Reading a toxin domain's binding site, one mutation at a time

One acidic residue sits in the middle of this site, and nearly every charged neighbor it has is basic. It belongs to the target, the Bacterial toxin 50 domain-containing protein from Eubacteriales, and the question is what a small helical binder should place around it. All the structures and effects described here are computer predictions, judged at the binding interface; nothing has been measured.

The target sequence: MGHGYKGDTGHHHSITENLSSLTSSYDYYNGYFGKKGQGRDYVRNITSADPVKIAQDFYDKAAHGGIELPMSNGKGHYTKMKDGSILSYREVSSSDGTPAVEINIKKSTNHGGIKYQKIHFVKGR

The starting binder, 67 residues long: NLLERLSRANLRRAIRRAMERKGMSVEEAGEYVMFDFKDEVEEADLDLLEFLDKLDEIVEEIKREMQ

Structure prediction before any mutation:
């Protein structure tokens, strides 16, 4: 059993290897999770009763098998995937104070149709 | 002052400083600056994709100058 990758896997994952676990739990259409938020198309919202818990669950699934590092500004963590994708997590986003996950596929060698996006986790009923 | 901090000149200076003072590769410095300035991009209500593209252009400029 190997260590060194998020989730204690012995295998460095590409982001596409985690896609099915994400789509099992979160709405996904045309490369985007959740619903369009305010402004740009890449701003997404996922609504739940416990946004922090759901944001952490999303990040854990998306970043499974990656190499996790703390952000240089101390405000969160990011994970580098085998394909070059970077996942980042912040409990308090500066833009609206909600937890957020960013999926950055700009350097990915194979993102499987997943688009660049920033997902805000918003409190609902 | 947010727009000045997010200017191409300032971002390039930040990348060069990370390379020179912290011993980072140009790629590592770009990543470092990316996370260091992302809050300011959002506070200014600027496009994150455009910011990321600008950083990529700066990194490529510096790489060409190193050859």
């Amino acid at each position: 059993m190997g260590h060194g990758y998020k989730g204690d896997t012995g295998h460095h994952h590409s982001i596409t290897e985690n896609l099915s676990s994400l789509t099992s739990s979160y709405d996904y259409y045309n490369g985007y999770f959740g619903k369009k938020g305010q402004g740009r198309d890449y701003v997404r919202n996922i609504t739940s009763a416990d946004p922090v818990k759901i944001a952490q669950d999303f990040y854990d699934k998306a970043a499974h098998g990656g190499i996790e590092l703390p952000m240089s500004n101390g405000k969160g963590h990011y994970t580098k995937m085998k394909d070059g994708s970077i996942l980042s997590y912040r409990e308090v986003s500066s833009s609206d104070g909600t937890p957020a996950v960013e999926i950055n596929i700009k350097k990915s060698t194979n993102h499987g149709g997943i688009k660049y996006q920033k997902i805000h986790f918003v409190k609902g009923r | 002052n947010l727009l000045e901090r997010l200017s191409r000149a300032n971002l390039r200076r930040a990348i060069r400083r990370a390379m020179e003072r912290k011993g980072m590769s140009v790629e590592e410095a770009g990543e470092y600056v990316m996370f260091d300035f992302k809050d300011e991009v959002e506070e200014a209500d600027l496009d994150l994709l455009e910011f990321l593209d600008k950083l990529d252009e700066i990194v490529e400029e510096i790489k060409r100058e190193m050859q």

The lone acid is the target's Glu102. Around it lie the target's Lys80, Arg90, Lys106 and Lys118, with Arg40, Lys75 and Lys107 further out. There is also a greasier side to the site: Tyr42, Met71, Tyr78, Ile86 and Tyr116. The binder covers this surface with its helices 3 and 4 and the loop between them. In the starting model, binder Phe35 sits on Met71 and Tyr78, Leu49 and Leu52 lie against Tyr116, and several binder acids pair with target lysines and arginines. This design is our first baseline, and each variant is compared with the best design so far.

1. The first variant carries two mutations, Glu31Tyr in helix 3 and Leu49Met in helix 4. In the baseline, Glu31 hydrogen-bonds to target Tyr78 and forms a salt bridge with Lys80, while Leu49 packs against Tyr42 and Tyr116. The pair is predicted to impair binding severely, so the baseline stands. The model no longer places the binder reliably, which leaves no new contacts to read. Tyrosine cannot replace the negative charge beside Lys80, and that may contribute, but the two mutations are not separated.

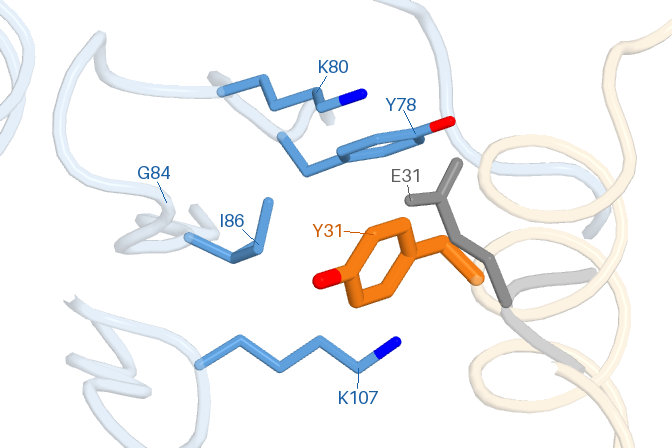
Close-up of Glu31Tyr, with the old side chain in gray, the new one in orange and target residues including Tyr78, Lys80 and Ile86 in blue. The close-ups each come from a single predicted structure, whose polar contacts are dashed; the text counts only contacts that most of the models share.

2. The same two positions change again, now as Glu31Ile and Leu49Asp. The old contacts are the ones just described: Glu31 with Tyr78 and Lys80, Leu49 with the two tyrosines. Predicted affinity decreases sharply, and the baseline is unchanged. Once more there is no trustworthy pose. Isoleucine, like tyrosine, brings no charge to Lys80, which is a plausible part of the problem. Whether Asp49 adds to it cannot be told from this pair.

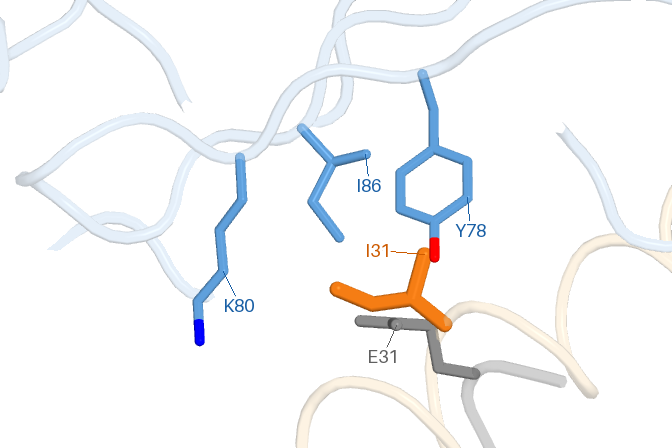
Close-up of Glu31Ile, with target residues Tyr78, Lys80 and Ile86.

3. Here a single mutation, Lys38Glu, reverses a charge in helix 3. Lys38 packs against target Glu102 and forms a salt bridge with it, so the swap puts an acid next to an acid. The variant is predicted to improve binding, and it becomes the new baseline. The one contact modelled for Glu38 is the unfavorable closeness to Glu102, which does not explain the gain. One possibility is that the basic residues nearby, Arg90 and Lys118, make the wider surroundings friendlier to a negative charge than Glu102 alone suggests.

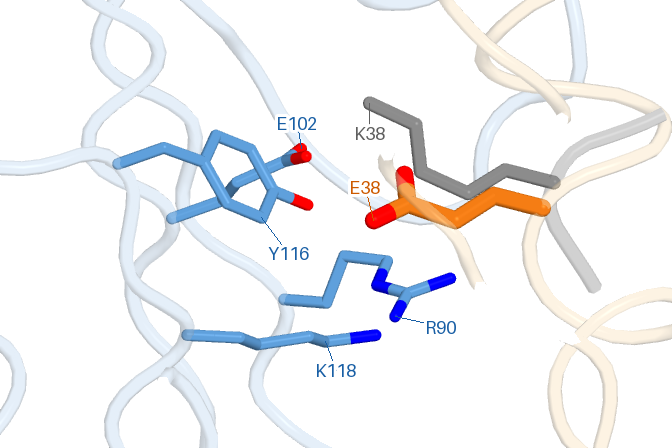
Close-up of Lys38Glu, with target residues Arg90, Glu102, Tyr116 and Lys118.

4. Starting from that baseline, this variant combines Phe35Gln with Glu38Arg, both in helix 3. Phe35 packs on target Met71, Tyr78 and Ser88, and its backbone hydrogen-bonds to Asn73. Glu38 sits near Glu102, and arginine would bring back a positive charge there. Binding is predicted to suffer badly, and the baseline holds. No dependable pose comes out. A polar glutamine is likely a poor substitute for an aromatic ring against Met71 and Tyr78, though the share owed to Arg38 is unknown.

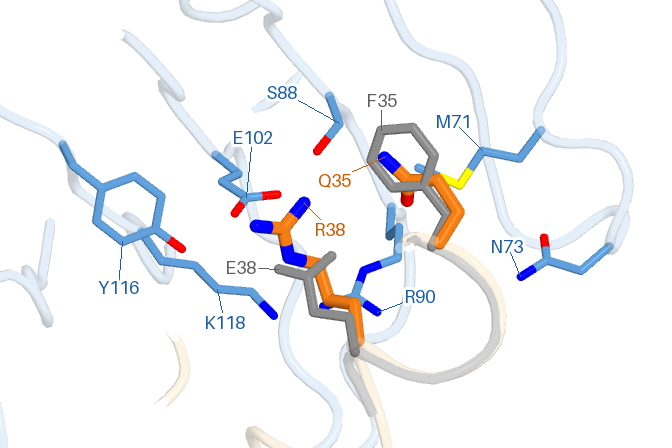
Close-up of Phe35Gln and Glu38Arg, laid onto the earlier design's pose, with target residues including Met71, Asn73, Arg90 and Glu102.

5. Next come Glu31Gln and Phe35Trp. Glu31 contributes its hydrogen bond to Tyr78 and its salt bridge with Lys80; Phe35 holds the greasy patch just described. Predicted affinity decreases, and the baseline is kept. Gln31 now makes only slight contact with Tyr78 and Ile86. Trp35 still packs on Met71 and Tyr78 and gains a hydrogen bond to Glu102, but it loses Ser88 and the backbone bond to Asn73. Elsewhere, Tyr32 picks up Asn73, while Asp39 loses its salt bridge with Lys75 and Leu49 its packing on Tyr42. Tryptophan's larger size may disturb a spot that phenylalanine fits, but the loss of charge at 31 is tangled up with it.

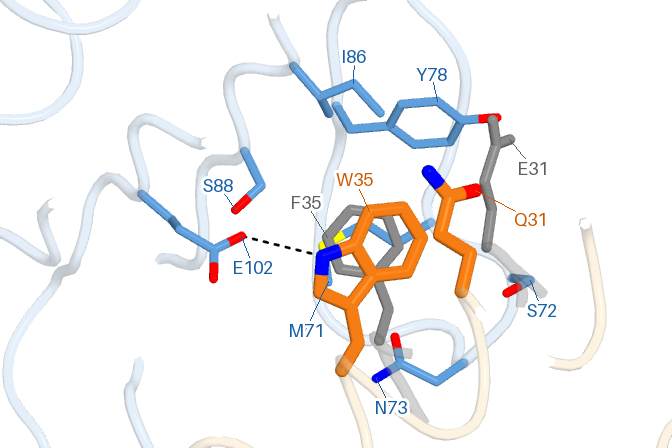
Close-up of Glu31Gln and Phe35Trp, with target residues including Met71, Asn73, Tyr78, Ile86 and Glu102.

6. This variant moves to two loop positions at the edge of the interface, with Met24Arg and Leu46Asp. Met24 grazes target Ser72, and Leu46 lies loosely near Arg40 and Tyr42. The variant is predicted to impair binding, so the baseline remains. Yet both new residues keep the same light contacts as the old ones, and Glu31 even packs more closely on Tyr78 and Lys80. The contacts give no explanation for the drop.

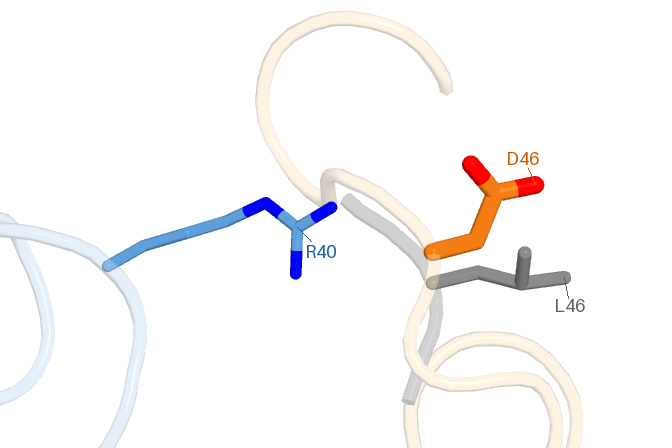
Close-up of Leu46Asp, with target residue Arg40.

7. Two acids of helix 3 are replaced together: Asp39Thr and Glu42Lys. Asp39 forms salt bridges with target Lys75 and Arg90 and hydrogen-bonds to Ser94. Glu42 packs on Lys118 and pairs with its charge. The outcome is a large predicted loss of affinity, and the baseline does not move. The model settles on no reliable arrangement. The likely reason is charge: threonine offers none to Lys75 and Arg90, and a lysine at 42 faces another lysine.

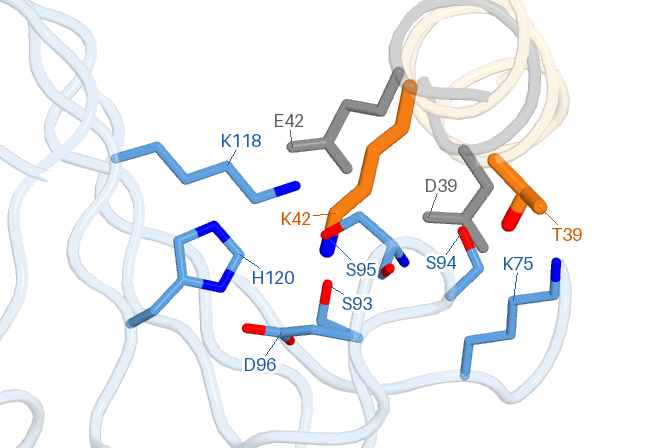
Close-up of Asp39Thr and Glu42Lys, laid onto the earlier design's pose, with target residues including Lys75, Ser94 and Lys118.

8. Phe35 changes again, to methionine, alongside Asp36His. Phe35 has its packing on Met71, Tyr78 and Ser88 and its backbone bond to Asn73; Asp36 only brushes Asn73. Binding is predicted to be strongly impaired, and the baseline stays. The binder shifts on the target. Met35 keeps Tyr78 alone, its backbone now bonds to Arg90, and His36 finds no lasting partner. Asp39 also loses Lys75 and its packing on Ser94. Methionine is greasy but has no aromatic ring, which may matter here, with the caveat that His36 came along.

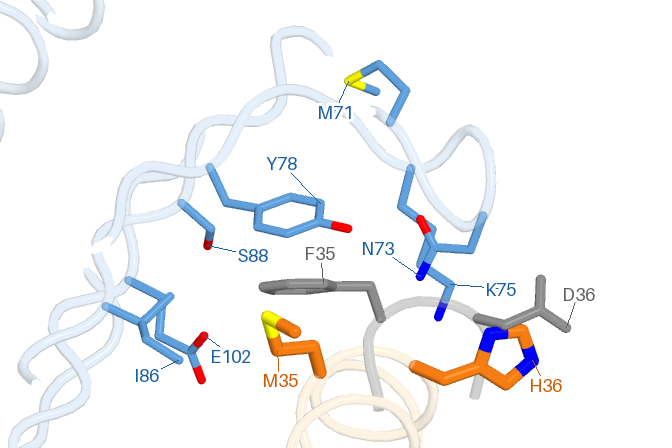
Close-up of Phe35Met and Asp36His, with target residues including Met71, Asn73, Tyr78, Ser88 and Glu102.

9. Asp36Gly and Glu38Gln come as a pair. Asp36 has its faint contact with Asn73, and Glu38 its uneasy closeness to Glu102. Predicted affinity is essentially unchanged, and the baseline is retained. The backbone of Gly36 hydrogen-bonds to Ser72, and Gln38 hydrogen-bonds to Arg90 and packs on it. Glu31 gains packing on Lys80, Glu42 a hydrogen bond to Ser94 and Asp47 packing on Tyr42, while Glu42 no longer packs on Lys118. A neutral, polar glutamine avoids the clash of charges with Glu102 but gives up attraction to the basic neighbors, so the two effects may cancel.

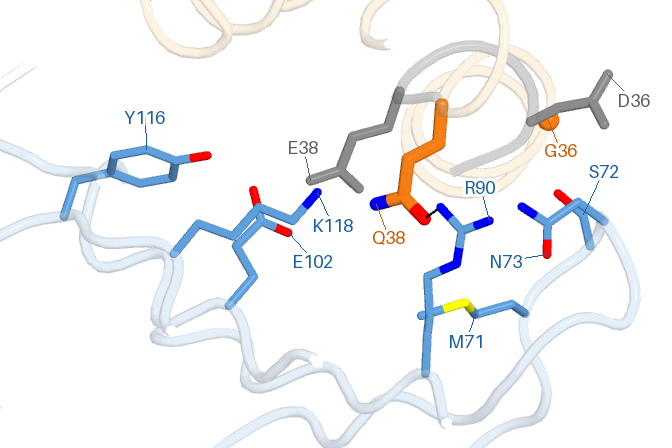
Close-up of Asp36Gly and Glu38Gln, with target residues including Ser72, Asn73, Arg90 and Glu102.

10. Attention turns to helix 4, with Leu49Glu and Leu52Trp. Leu49 packs on target Tyr42 and Tyr116; Leu52 packs on Lys106 and Tyr116. Together they are predicted to improve binding, and this variant becomes the baseline. Glu49 still packs on both tyrosines and adds a salt bridge with Lys106. Trp52 reaches Ile86, Asn104 and Tyr116 and hydrogen-bonds to Glu102. Glu31 gains packing on Lys80 and Ile86, and Glu38 on Arg90, while Glu42 loses its packing on Lys118. An acid beside a lysine and a large ring beside a tyrosine both make chemical sense, but the pair cannot be split.

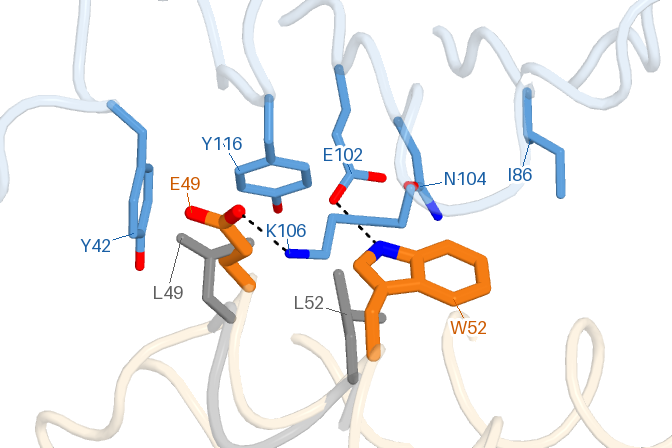
Close-up of Leu49Glu and Leu52Trp, with target residues Tyr42, Ile86, Glu102, Asn104, Lys106 and Tyr116.

11. One mutation stands alone here: Phe35Pro. In the current baseline Phe35 packs on Met71, Tyr78 and Ser88, and its backbone bonds to both Asn73 and Arg90. The variant is predicted to impair binding, and the baseline is kept. Pro35 holds on to Met71, Tyr78 and the backbone bond to Arg90, but loses Ser88 and Asn73. Asp36 turns to Ser72 and Asn73, whereas Glu38 loses Arg90 and Lys118, and Asp39 loses Lys75. Proline's smaller, non-aromatic side chain probably fills this patch less well.

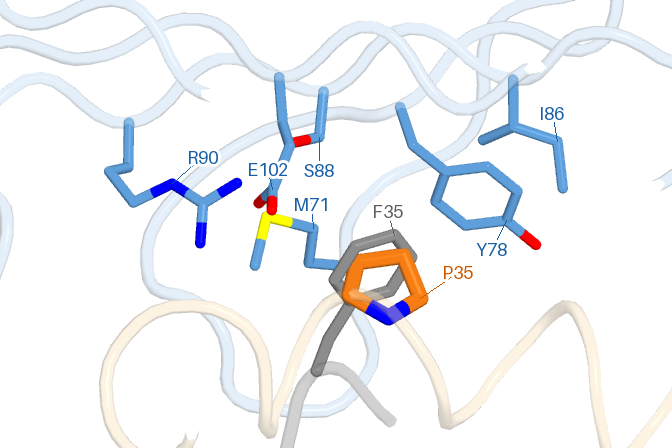
Close-up of Phe35Pro, with target residues including Met71, Tyr78, Ser88 and Arg90.

12. Another single mutation, Trp52Phe, trims the new ring in helix 4. Trp52 packs on Ile86, Asn104 and Tyr116 and hydrogen-bonds to Glu102. The prediction barely moves in either direction, and the baseline stays as it is. Phe52 packs on Asn104, Lys106 and Tyr116, without Ile86 or the bond to Glu102. Leu48 gains Tyr116, while Glu31 loses Ile86 and Glu38 loses Arg90. Since phenylalanine is also aromatic, a ring against Tyr116 may be what counts most here.

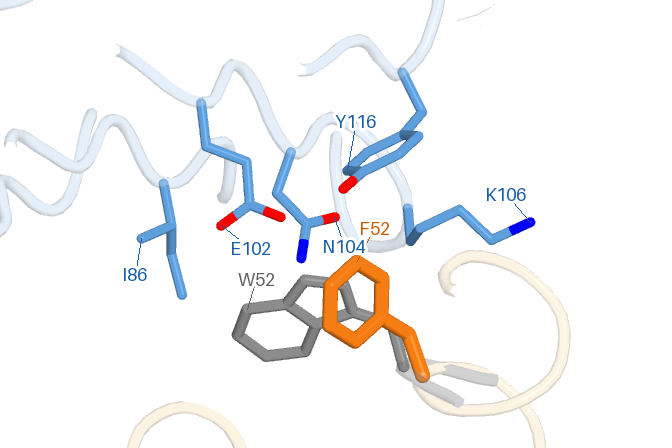
Close-up of Trp52Phe, with target residues Ile86, Glu102, Asn104, Lys106 and Tyr116.

13. Back in helix 3, the variant joins Met34Gln to Glu42Lys. Met34 only skims target Glu102; Glu42 forms a salt bridge with Lys118. Predicted affinity decreases greatly, and the baseline survives. The model again yields no pose worth reading. Lysine opposite Lys118 replaces attraction with repulsion, the likeliest culprit, though Gln34 cannot be excluded.

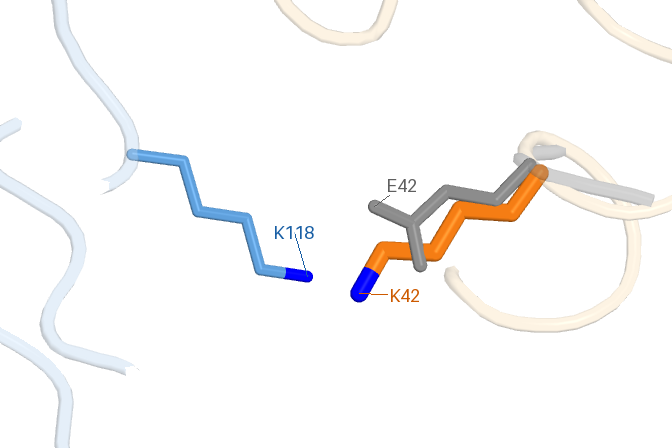
Close-up of Glu42Lys, laid onto the earlier design's pose, with target residue Lys118.

14. Asp36Asn is paired with Asp47Tyr in the loop before helix 4. Asp36 lies lightly by Asn73, and Asp47 packs on Arg40 and forms a salt bridge with it. The two are predicted to impair binding, leaving the baseline in place. Asn36 gains a backbone bond to Ser72, and Tyr47 still packs on Arg40 without the salt bridge, which Glu50 now supplies. Tyr32 gains a backbone bond to Ser72 and Leu48 packs on Lys118, but backbone bonds from Phe35 to Arg90 and from Asp45 to Arg40 disappear, as does Glu38's packing on Arg90. Tyrosine's bulk may unsettle the loop, but this is a tentative reading.

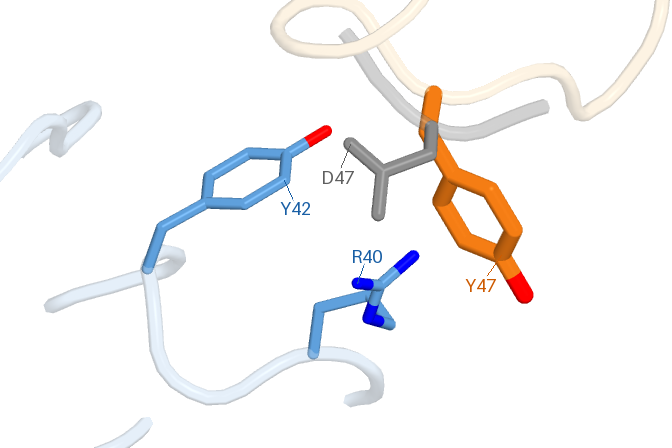
Close-up of Asp47Tyr, with target residues Arg40 and Tyr42.

15. This variant brings Tyr32Asp in helix 3 and Asp47Ser in the loop. Tyr32 packs on target Ser72, while Asp47 has its packing and salt bridge with Arg40. Binding is predicted to improve, and the variant takes over as baseline. Asp32 hydrogen-bonds to Ser72 instead of packing on it. Ser47 still packs on Arg40 but gives up the salt bridge. A small polar side chain plausibly suits Ser72 better than a large ring, though the gain belongs to the pair.

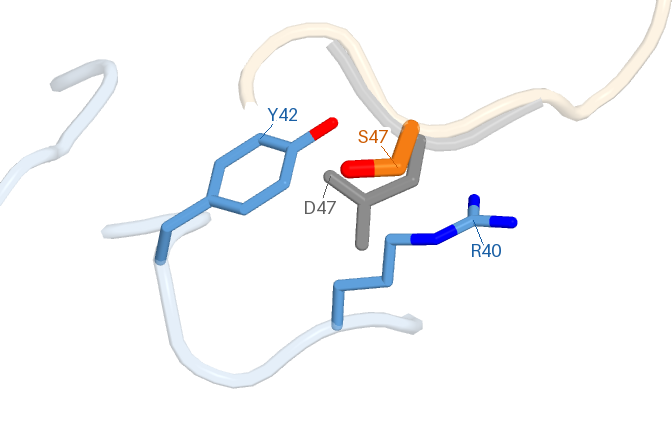
Close-up of Asp47Ser, with target residues Arg40 and Tyr42.

16. Glu31Lys and Asp32Phe change neighbors in helix 3. Glu31 packs on target Lys80 and Ile86 and forms a salt bridge with Lys80; Asp32 hydrogen-bonds to Ser72. The variant is predicted to impair binding, and the baseline remains. Lys31 packs on Tyr78 and Ile86 and no longer engages Lys80, and Phe32 packs on Ser72 without the hydrogen bond. Putting a lysine near Lys80 invites repulsion, a reasonable suspect, with Phe32 as a possible accomplice.

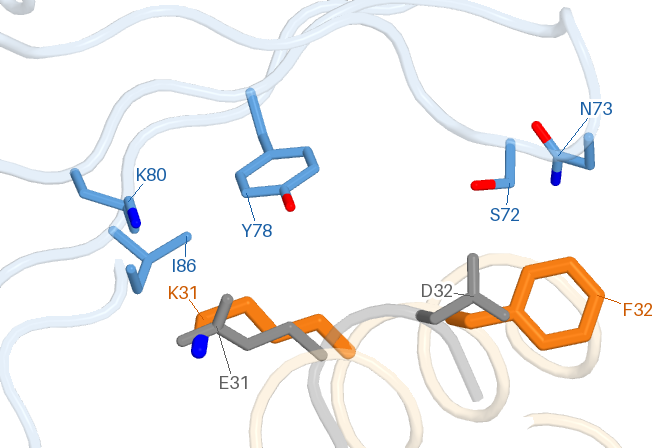
Close-up of Glu31Lys and Asp32Phe, with target residues Ser72, Asn73, Tyr78, Lys80 and Ile86.

The best design overall is therefore the baseline set by Tyr32Asp and Asp47Ser, which also carries Lys38Glu, Leu49Glu and Leu52Trp. It is predicted to bind far better than the starting design, and its interface is modelled with confidence. In this final model Glu38 forms salt bridges with target Arg90 and Lys118, despite its closeness to Glu102.

The final sequence: NLLERLSRANLRRAIRRAMERKGMSVEEAGEDVMFDFEDEVEEADLSLEEFWDKLDEIVEEIKREMQ

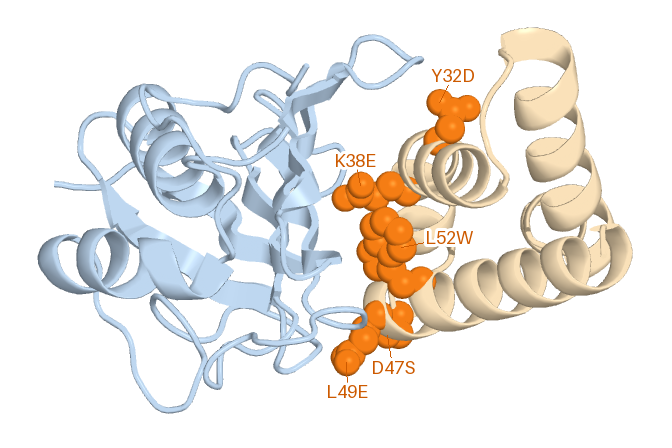
The whole final complex, with the target in pale blue, the binder in pale orange and the side chains that differ from the start as orange spheres.

What does this target want from a binder? The predictions favor acids facing its basic residues. Glutamate at 31 meets Lys80, and all four replacements tried there came out worse, always with a partner mutation. Aspartate at 39 meets Lys75 and Arg90, and glutamate at 42 meets Lys118; lysine at 42 fell far behind twice, again in company. Position 38 favors glutamate over lysine, the clearest charge result because it was tested alone, while glutamine there looked neutral in a pair. At 49, glutamate beside Lys106 belongs to an improved pair.

The greasy contacts need the right shape. Phenylalanine at 35 suits Met71 and Tyr78 better than anything tried in its place, and proline shows this on its own. Position 52 favors an aromatic ring near Tyr116, with tryptophan and phenylalanine about equal. Small polar residues look suitable at 32, beside Ser72, and at 47, beside Arg40, though they were introduced together. What the predictions advise against is lysine opposite the target's lysines, and giving up the ring at 35.